# Fitting an antibody Fv to a transhydrogenase alpha subunit

A surface that places exposed aromatic rings beside positive charges poses two problems at once: a binder must cover the rings while leaving the charges with water or polar partners. This site on the NAD/NADP transhydrogenase alpha subunit added a third, since it also included the loop backbone at both ends of the modelled chain.

Target sequence: MPAMNFIVCWPDGSKDICYSPSTAISNHLQTGHDYRVEEFVLLATRALDEASERVKAKFGYYCSSAMDQFAAITLKARQFSAEQTVIVESIHAAEA

Starting Fv: VH: QITLKESGPTLVKPTQTLTLTCTVSGFSLTHFLVHWIRQPPGKALEWLGVILSPRNPRYNAAFMSRLTITKDNSKNQVVLTMNNMDPVDTATYYCARALGWDGKFEYWGQGTLVTVSS VL: DIQMTQSPSSLSASVGDRVTITCKASQDIGDELAWYQQKPGKAPKLLIYDASTRATGVPDRFSGSGYGTDFTFTISSLQPEDIATYFCQQDDEVPFTFGQGTKLEIK

Predicted starting complex, target first:
Amino acid sequence: MPAMNFIVCWPDGSKDICYSPSTAISNHLQTGHDYRVEEFVLLATRALDEASERVKAKFGYYCSSAMDQFAAITLKARQFSAEQTVIVESIHAAEA
Amino acid sequence: QITLKESGPTLVKPTQTLTLTCTVSGFSLTHFLVHWIRQPPGKALEWLGVILSPRNPRYNAAFMSRLTITKDNSKNQVVLTMNNMDPVDTATYYCARALGWDGKFEYWGQGTLVTVSS
Amino acid sequence: DIQMTQSPSSLSASVGDRVTITCKASQDIGDELAWYQQKPGKAPKLLIYDASTRATGVPDRFSGSGYGTDFTFTISSLQPEDIATYFCQQDDEVPFTFGQGTKLEIK
Repeated sequence: MPAMNFIVCWPDGSKDICYSPSTAISNHLQTGHDYRVEEFVLLATRALDEASERVKAKFGYYCSSAMDQFAAITLKARQFSAEQTVIVESIHAAEA
Repeated sequence: QITLKESGPTLVKPTQTLTLTCTVSGFSLTHFLVHWIRQPPGKALEWLGVILSPRNPRYNAAFMSRLTITKDNSKNQVVLTMNNMDPVDTATYYCARALGWDGKFEYWGQGTLVTVSS
Repeated sequence: DIQMTQSPSSLSASVGDRVTITCKASQDIGDELAWYQQKPGKAPKLLIYDASTRATGVPDRFSGSGYGTDFTFTISSLQPEDIATYFCQQDDEVPFTFGQGTKLEIK
């Protein structure tokens, strides 16, 4: 399962290139869908936790990149109200 | 273009320490794992280990007492050190990039044959 | 450690034949099974991962199936360029382990 990038467009129009260590993100998020900020954070958290648990099962240690991504999403989301809209612009295999 | 290349000595004497460097290009070592894998002549591949983060390597228990893997993200390098080499350690040594945080090896270096003999 | 046992160790087949190779894991590995092709003097090439997913650029004649402990790799119509050794590998847990390989020759 390849590592993934997902592009997030926040309510202020800013975009972040986010990272997931596996394809689990595609099981929880859809491209082009309007999420409430609160809903997006919940779904992204579940996806990154699933990916990190898969890494832990394989290597006996959690995925630091998944934890870093979760922290970045949580911090950014604090700038907005729960009812504002977040769009996942794209989800694709990470190349670099 | 994604590339990996192993470099280091091709002949070592028994009891000496082997140091191999994997130089990578076209991807970030912060996002992709590079593993070390070896193949003794005519035998199956053996996974040696990986470094998940600077302080967090994982090693095959069969080699764990002799094996150190480190990485330098800024130099695009992953380094294998194996102590106390023995003739049975003669093998082609590969570095390989996995698809994700897993062991699905899509990109391989060309490999380097390391011969351990007197 | 998870042992991977391949069968057969070698086989000879004609161009156009259907070729089947099996791999058995010593414990349940779910779908965490890959198949590689290796030609003499070359690094392995990933063909199939997660039991049944073809890697990018791999021709449709290569396929895989299975779940748990029993896995099958198939070449639907053997081509001359498919002469190689094929082997399975589990990545369910470290240490990742490889089958001993199946040498494929063309009659």

All structures and binding outcomes described here were computed, not measured. Binder residues carry H: (heavy) or L: (light), target residues have no prefix, and numbering is sequential along each chain.

In the starting model, H:Leu33, H:His35, H:Val50, H:Leu52, H:Arg58, L:Val94 and L:Phe96 surrounded the target's Phe59. L:Glu32 formed salt bridges with Arg54 and Lys58, while CDR-H3 met the target's N-terminus and CDR-H1 its C-terminus. Each round modified the working design, meaning the best so far, and substitutions were kept only if they improved it.

## Round 1: H:N56D and L:D92I

With H:N56D and L:D92I, the variant came out behind in the prediction. H:Asn56 in CDR-H2 had rested against Tyr61, whereas L:Asp92 in CDR-L3 had only grazed Ala57 and Lys58. No reliable binding geometry emerged, so neither substitution could be singled out.

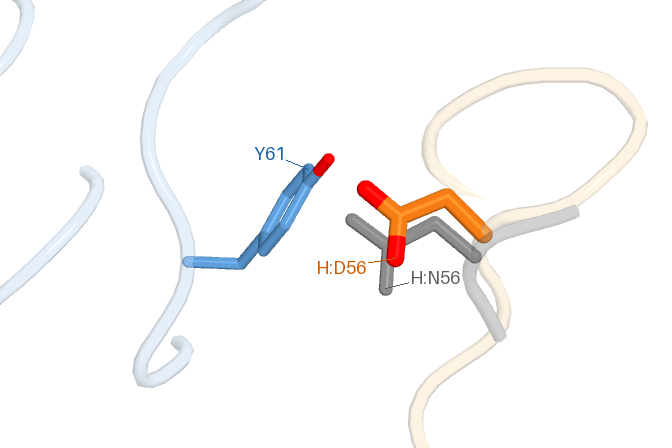
H:N56D overlaid on the earlier pose beside Tyr61, with the old side chain gray, the new one orange and the target blue. Only one of the repeated predictions is pictured each time, with dashes for its possible hydrogen bonds; the description keeps to bonds found in a majority of the models.

## Round 2: H:G100K

H:G100K also came out behind. H:Gly100 in CDR-H3 had lightly contacted Met1, Pro2, Ala3 and Pro21, and the lysine variant could not be placed with confidence. A long cation may have been unwelcome near the basic patch, or the loop may have needed glycine's flexibility.

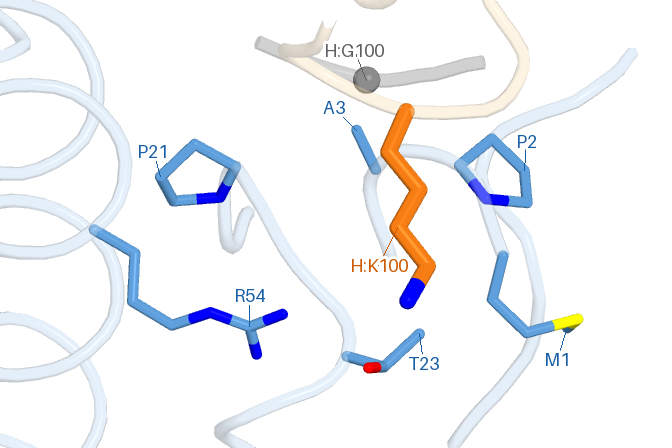
H:G100K with target Met1, Pro2, Ala3, Pro21 and Arg54.

## Round 3: H:N56R

H:N56R came out ahead in the prediction and entered the working design. Like asparagine, arginine lay against Tyr61, but its flat, cationic guanidinium group plausibly suited the aromatic ring better. The H:Pro57 backbone gained a hydrogen bond to Tyr61, and L:Phe96 reached Lys58, although H:Arg58 lost its bond to Gly60 and L:Asp91 its salt bridge to Lys58.

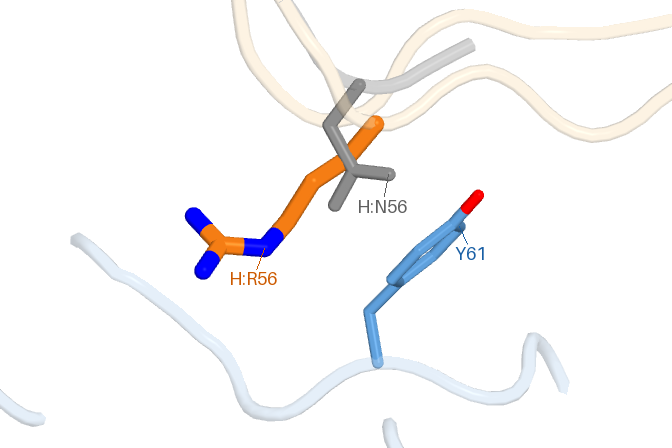
H:N56R beside target Tyr61.

## Round 4: H:R56S and H:P57S

Combining H:R56S with H:P57S put the variant far behind. Both serines merely brushed Tyr61, giving up the arginine's packing and the proline's backbone hydrogen bond. Regained bonds to Lys58 apparently could not offset this looser hold and the loss of contacts at Glu95 and Ala96.

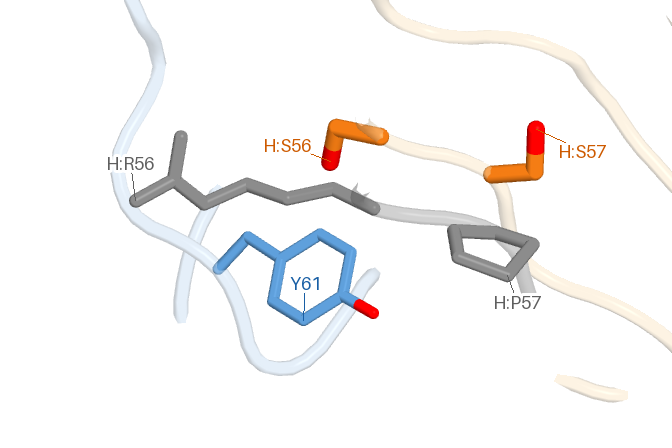
H:R56S and H:P57S beside target Tyr61.

## Round 5: H:R58Y

The prediction placed H:R58Y far behind. H:Arg58 in CDR-H2 had both leaned on Phe59 and hydrogen-bonded to its backbone. The variant gave no dependable model, but a rigid tyrosine ring was probably unable to do both jobs.

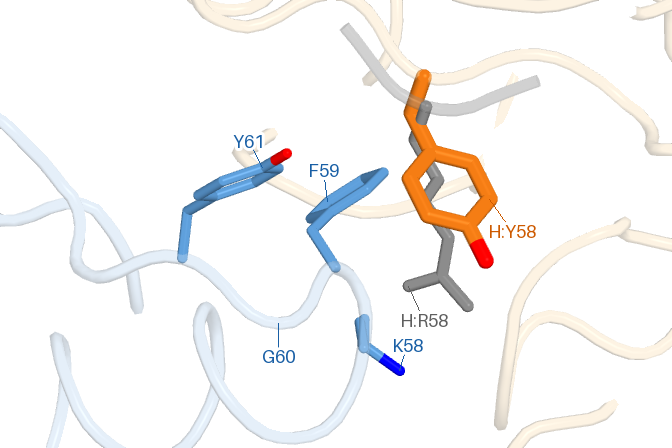
H:R58Y with target Lys58, Phe59, Gly60 and Tyr61.

## Round 6: H:V50M and L:V94E

The pair H:V50M and L:V94E fell far behind. The valines, in CDR-H2 and CDR-L3, had both contacted Phe59, and their replacements had no settled position. Methionine may have crowded the ring, or glutamate may have brought a charge into nonpolar surroundings.

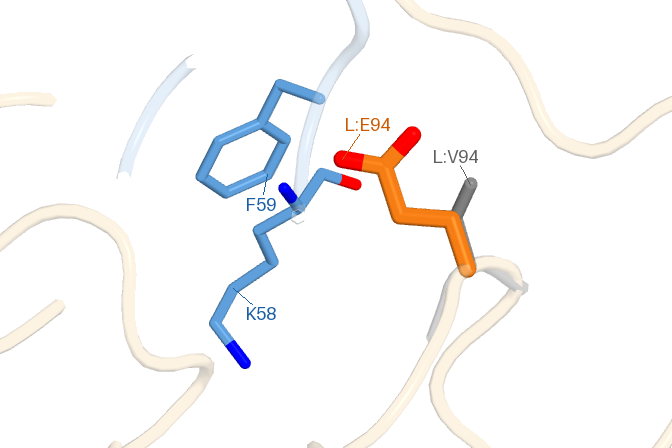
L:V94E overlaid on the earlier pose near target Lys58 and Phe59.

## Round 7: H:F32Y

Adding a hydroxyl through H:F32Y left the design behind in the prediction. H:Phe32 in CDR-H1 had covered Ala94, Glu95 and Ala96. Tyrosine hydrogen-bonded to the Ala94 backbone but packed against that residue alone, and H:Arg97 lost its bond to Glu95. The new bond seemingly did not repay these losses.

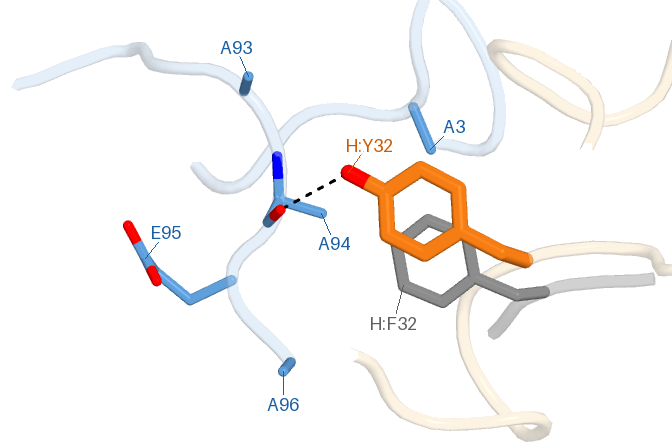
H:F32Y with target Ala3 and Ala93 through Ala96.

## Round 8: H:S53D and H:P57M

H:S53D with H:P57M came out about level and was not kept. In CDR-H2, H:Asp53 turned a glancing contact with Ser64 into a hydrogen bond, H:Met57 preserved the backbone bond to Tyr61, and H:Arg56 gained one to Tyr62. The added bonds may have done little more than replace bonds to water.

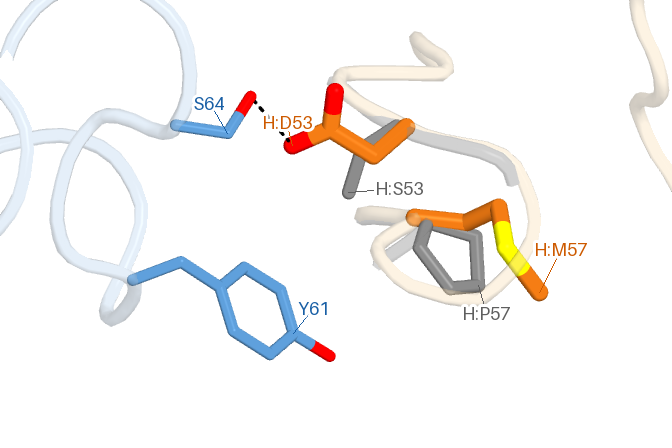
H:P57M and H:S53D with target Tyr61 and Ser64.

## Round 9: H:F27V and H:P57F

Together, H:F27V and H:P57F came out far behind. H:Phe27 in CDR-H1 had supported Ala96, and the H:Pro57 backbone had bonded to Tyr61. The new complex was too uncertain to show whether shrinking one side chain or enlarging the other did the damage.

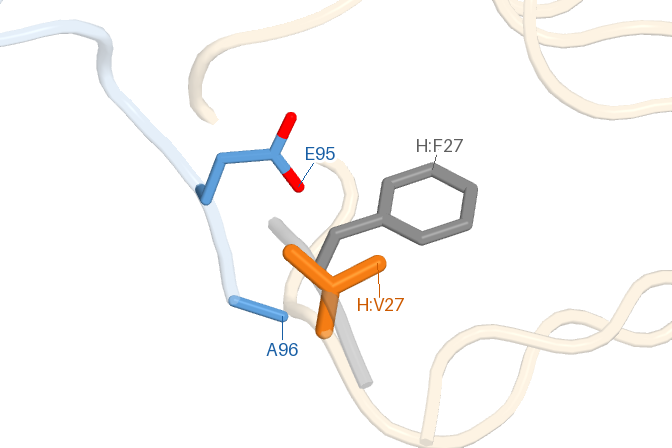
H:F27V near target Glu95 and Ala96.

## Round 10: H:H31R

H:H31R left the prediction essentially unchanged, so histidine stayed. Arginine at this CDR-H1 position retained the packing and backbone hydrogen bond with Tyr19 and added a bond to Asn5. The cost of ordering a long side chain may have cancelled that gain.

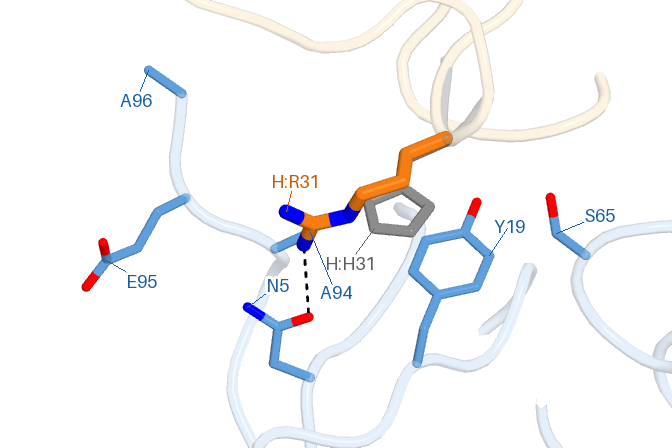
H:H31R with target Asn5, Tyr19, Ser65 and Ala94 through Ala96.

## Round 11: H:R56D and L:D92Y

The variant carrying H:R56D and L:D92Y finished far behind. H:Arg56 had lain against Tyr61, L:Asp92 had skimmed Lys58, and no trustworthy pose replaced that arrangement. As in round 1, aspartate may have been a poor partner for the ring, but both rounds also altered L:Asp92.

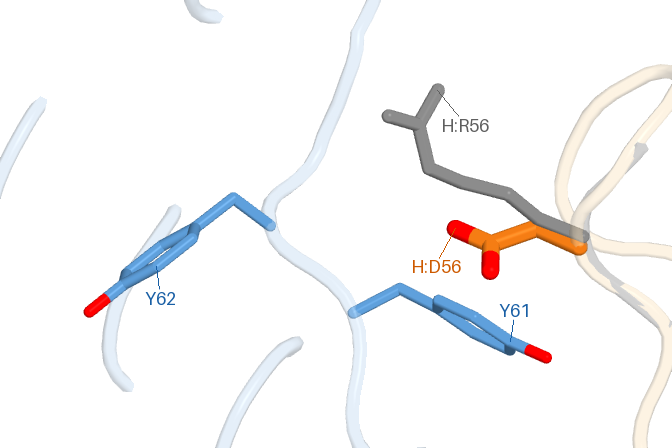
H:R56D overlaid on the earlier pose near target Tyr61 and Tyr62.

## Round 12: H:L52I and H:D102Y

H:L52I plus H:D102Y likewise came out far behind. H:Leu52 in CDR-H2 had spanned Phe59 and Tyr61, while H:Asp102 in CDR-H3 had contacted Lys58 and bonded to the Met1 backbone. The new contacts could not be assigned. Altered branching beside the rings and loss of an acid near the basic patch were both plausible causes.

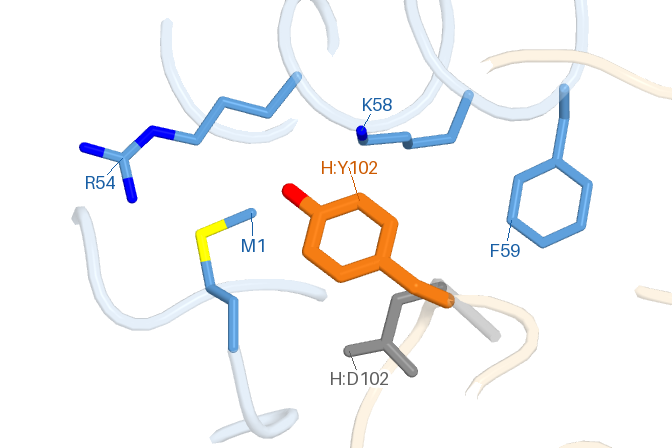
H:D102Y with target Met1, Arg54, Lys58 and Phe59.

## Round 13: H:F32L and L:F96K

Introducing H:F32L and L:F96K sent the design far behind. H:Phe32 had covered the target's C-terminus, and L:Phe96 in CDR-L3 had met Lys58 and Phe59. The variant's pose was uncertain, leaving lost aromatic packing or repulsion from Lys58 as possible explanations.

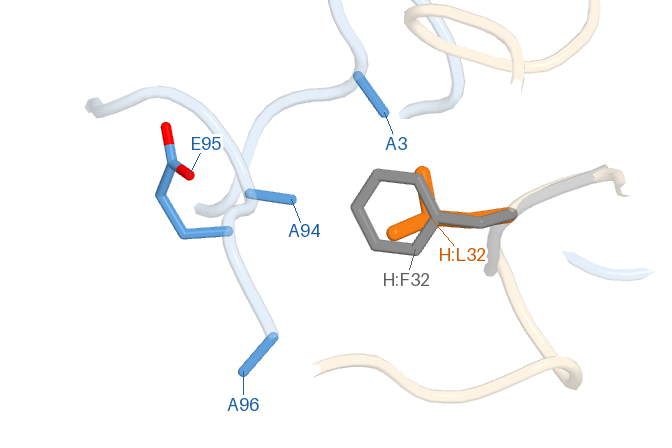
H:F32L with target Ala3, Ala94, Glu95 and Ala96.

## Round 14: H:A98D and H:W101Y

H:A98D with H:W101Y came out far ahead in the prediction, and both CDR-H3 substitutions joined the working design. H:Tyr101 kept tryptophan's packing against Pro21, Val55 and Cys63 but lost its hydrogen bond to Tyr19. H:Asp98 just grazed Phe59, where alanine had made no consistent contact.

Elsewhere, H:Asp102 exchanged packing against Lys58 for packing against Met1 and gained a salt bridge with Arg54. H:His31 bonded to the Ala96 backbone, and L:Val94 left Phe59. The benefit may therefore have come from a resettled loop, though neither substitution could be credited alone.

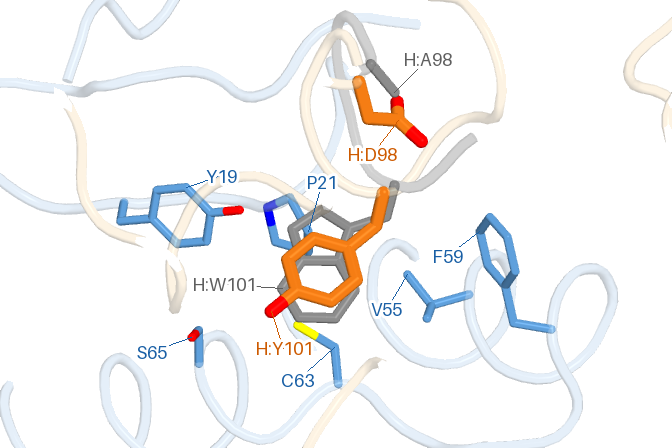
H:W101Y and H:A98D with target Tyr19, Pro21, Val55, Phe59 and Cys63.

## Round 15: H:H31R and H:R56N

Pairing H:H31R with the reversion H:R56N left the variant far behind the new working design. The contacts did not explain this, since H:Arg31 still engaged Tyr19 and Ala96, and H:Asn56 still met Tyr61. Rounds 3 and 10 suggested the loss of H:Arg56 as the likelier cause, although they involved a different CDR-H3.

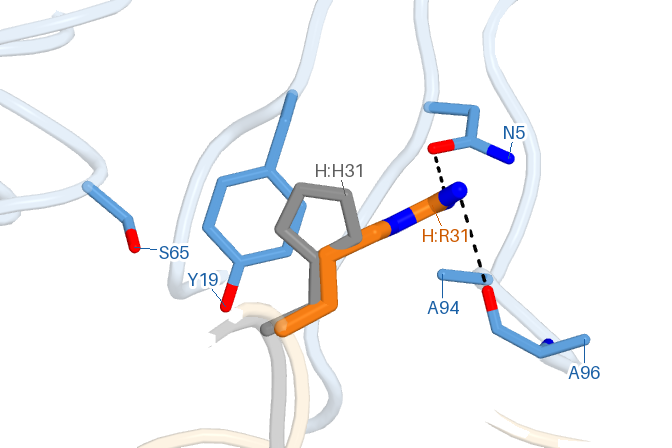
H:H31R with target Asn5, Tyr19, Ser65, Ala94 and Ala96.

## Round 16: H:L33W

H:L33W came out far behind in the prediction. Tryptophan at this CDR-H1 position kept leucine's contact with Phe59 and also reached Val55. H:Tyr101 engaged Tyr19 and L:Val94 returned to Phe59, but L:Asp50 lost its bond to the Met1 backbone. These mostly added contacts did not account for the setback; the bulky indole may have strained the fit.

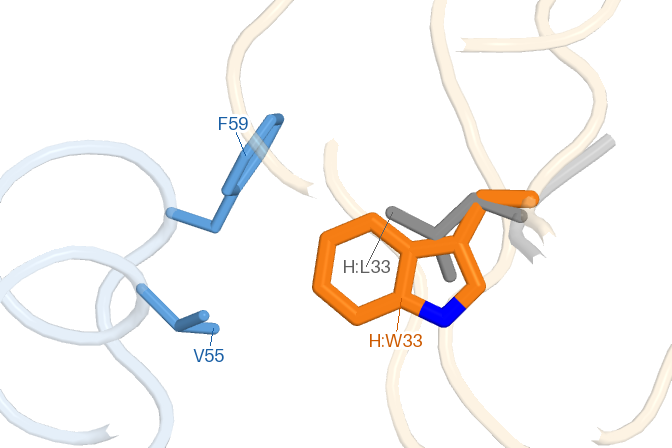
H:L33W beside target Val55 and Phe59.

## The resulting design: H:N56R, H:A98D and H:W101Y

The best design was that of round 14, which came out far ahead of the start in the prediction and had a confidently modelled interface.

Final Fv: VH: QITLKESGPTLVKPTQTLTLTCTVSGFSLTHFLVHWIRQPPGKALEWLGVILSPRRPRYNAAFMSRLTITKDNSKNQVVLTMNNMDPVDTATYYCARDLGYDGKFEYWGQGTLVTVSS VL: DIQMTQSPSSLSASVGDRVTITCKASQDIGDELAWYQQKPGKAPKLLIYDASTRATGVPDRFSGSGYGTDFTFTISSLQPEDIATYFCQQDDEVPFTFGQGTKLEIK

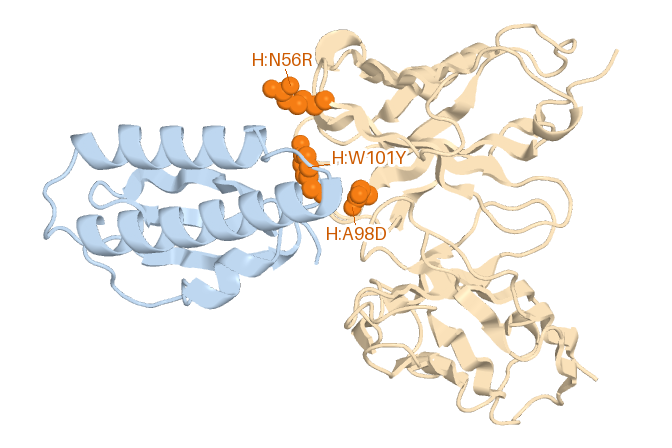
The final complex, with the target pale blue, the binder pale orange and the side chains that differ from the start as orange spheres.

## What this target wanted from a binder

Around Phe59 and Tyr61, the predictions favored moderately sized aliphatic side chains at H:Leu33, H:Val50 and H:Leu52, an aromatic ring at L:Phe96, and arginines at H:Arg56 and H:Arg58. The basic pair Arg54 and Lys58 was met by the acids H:Asp102, L:Glu32 and L:Asp91. In CDR-H3, the preferred combination was H:Asp98 with H:Tyr101, leaving H:Gly100 intact.

The target's ends were held largely through their backbone, by H:Leu99, H:Asp102 and L:Asp50 at the N-terminus and by H:Ser28, H:His31 and H:Arg97 at the C-terminus, where H:Phe27 and H:Phe32 supplied aromatic packing.

Single substitutions argued against tryptophan in place of H:Leu33, tyrosine in place of H:Phe32 or H:Arg58, and lysine in place of H:Gly100. Paired substitutions argued, less decisively, against removing H:Arg56 or placing charges at L:Val94 and L:Phe96. An extra hydrogen bond or a larger contact surface was not by itself enough to improve predicted binding.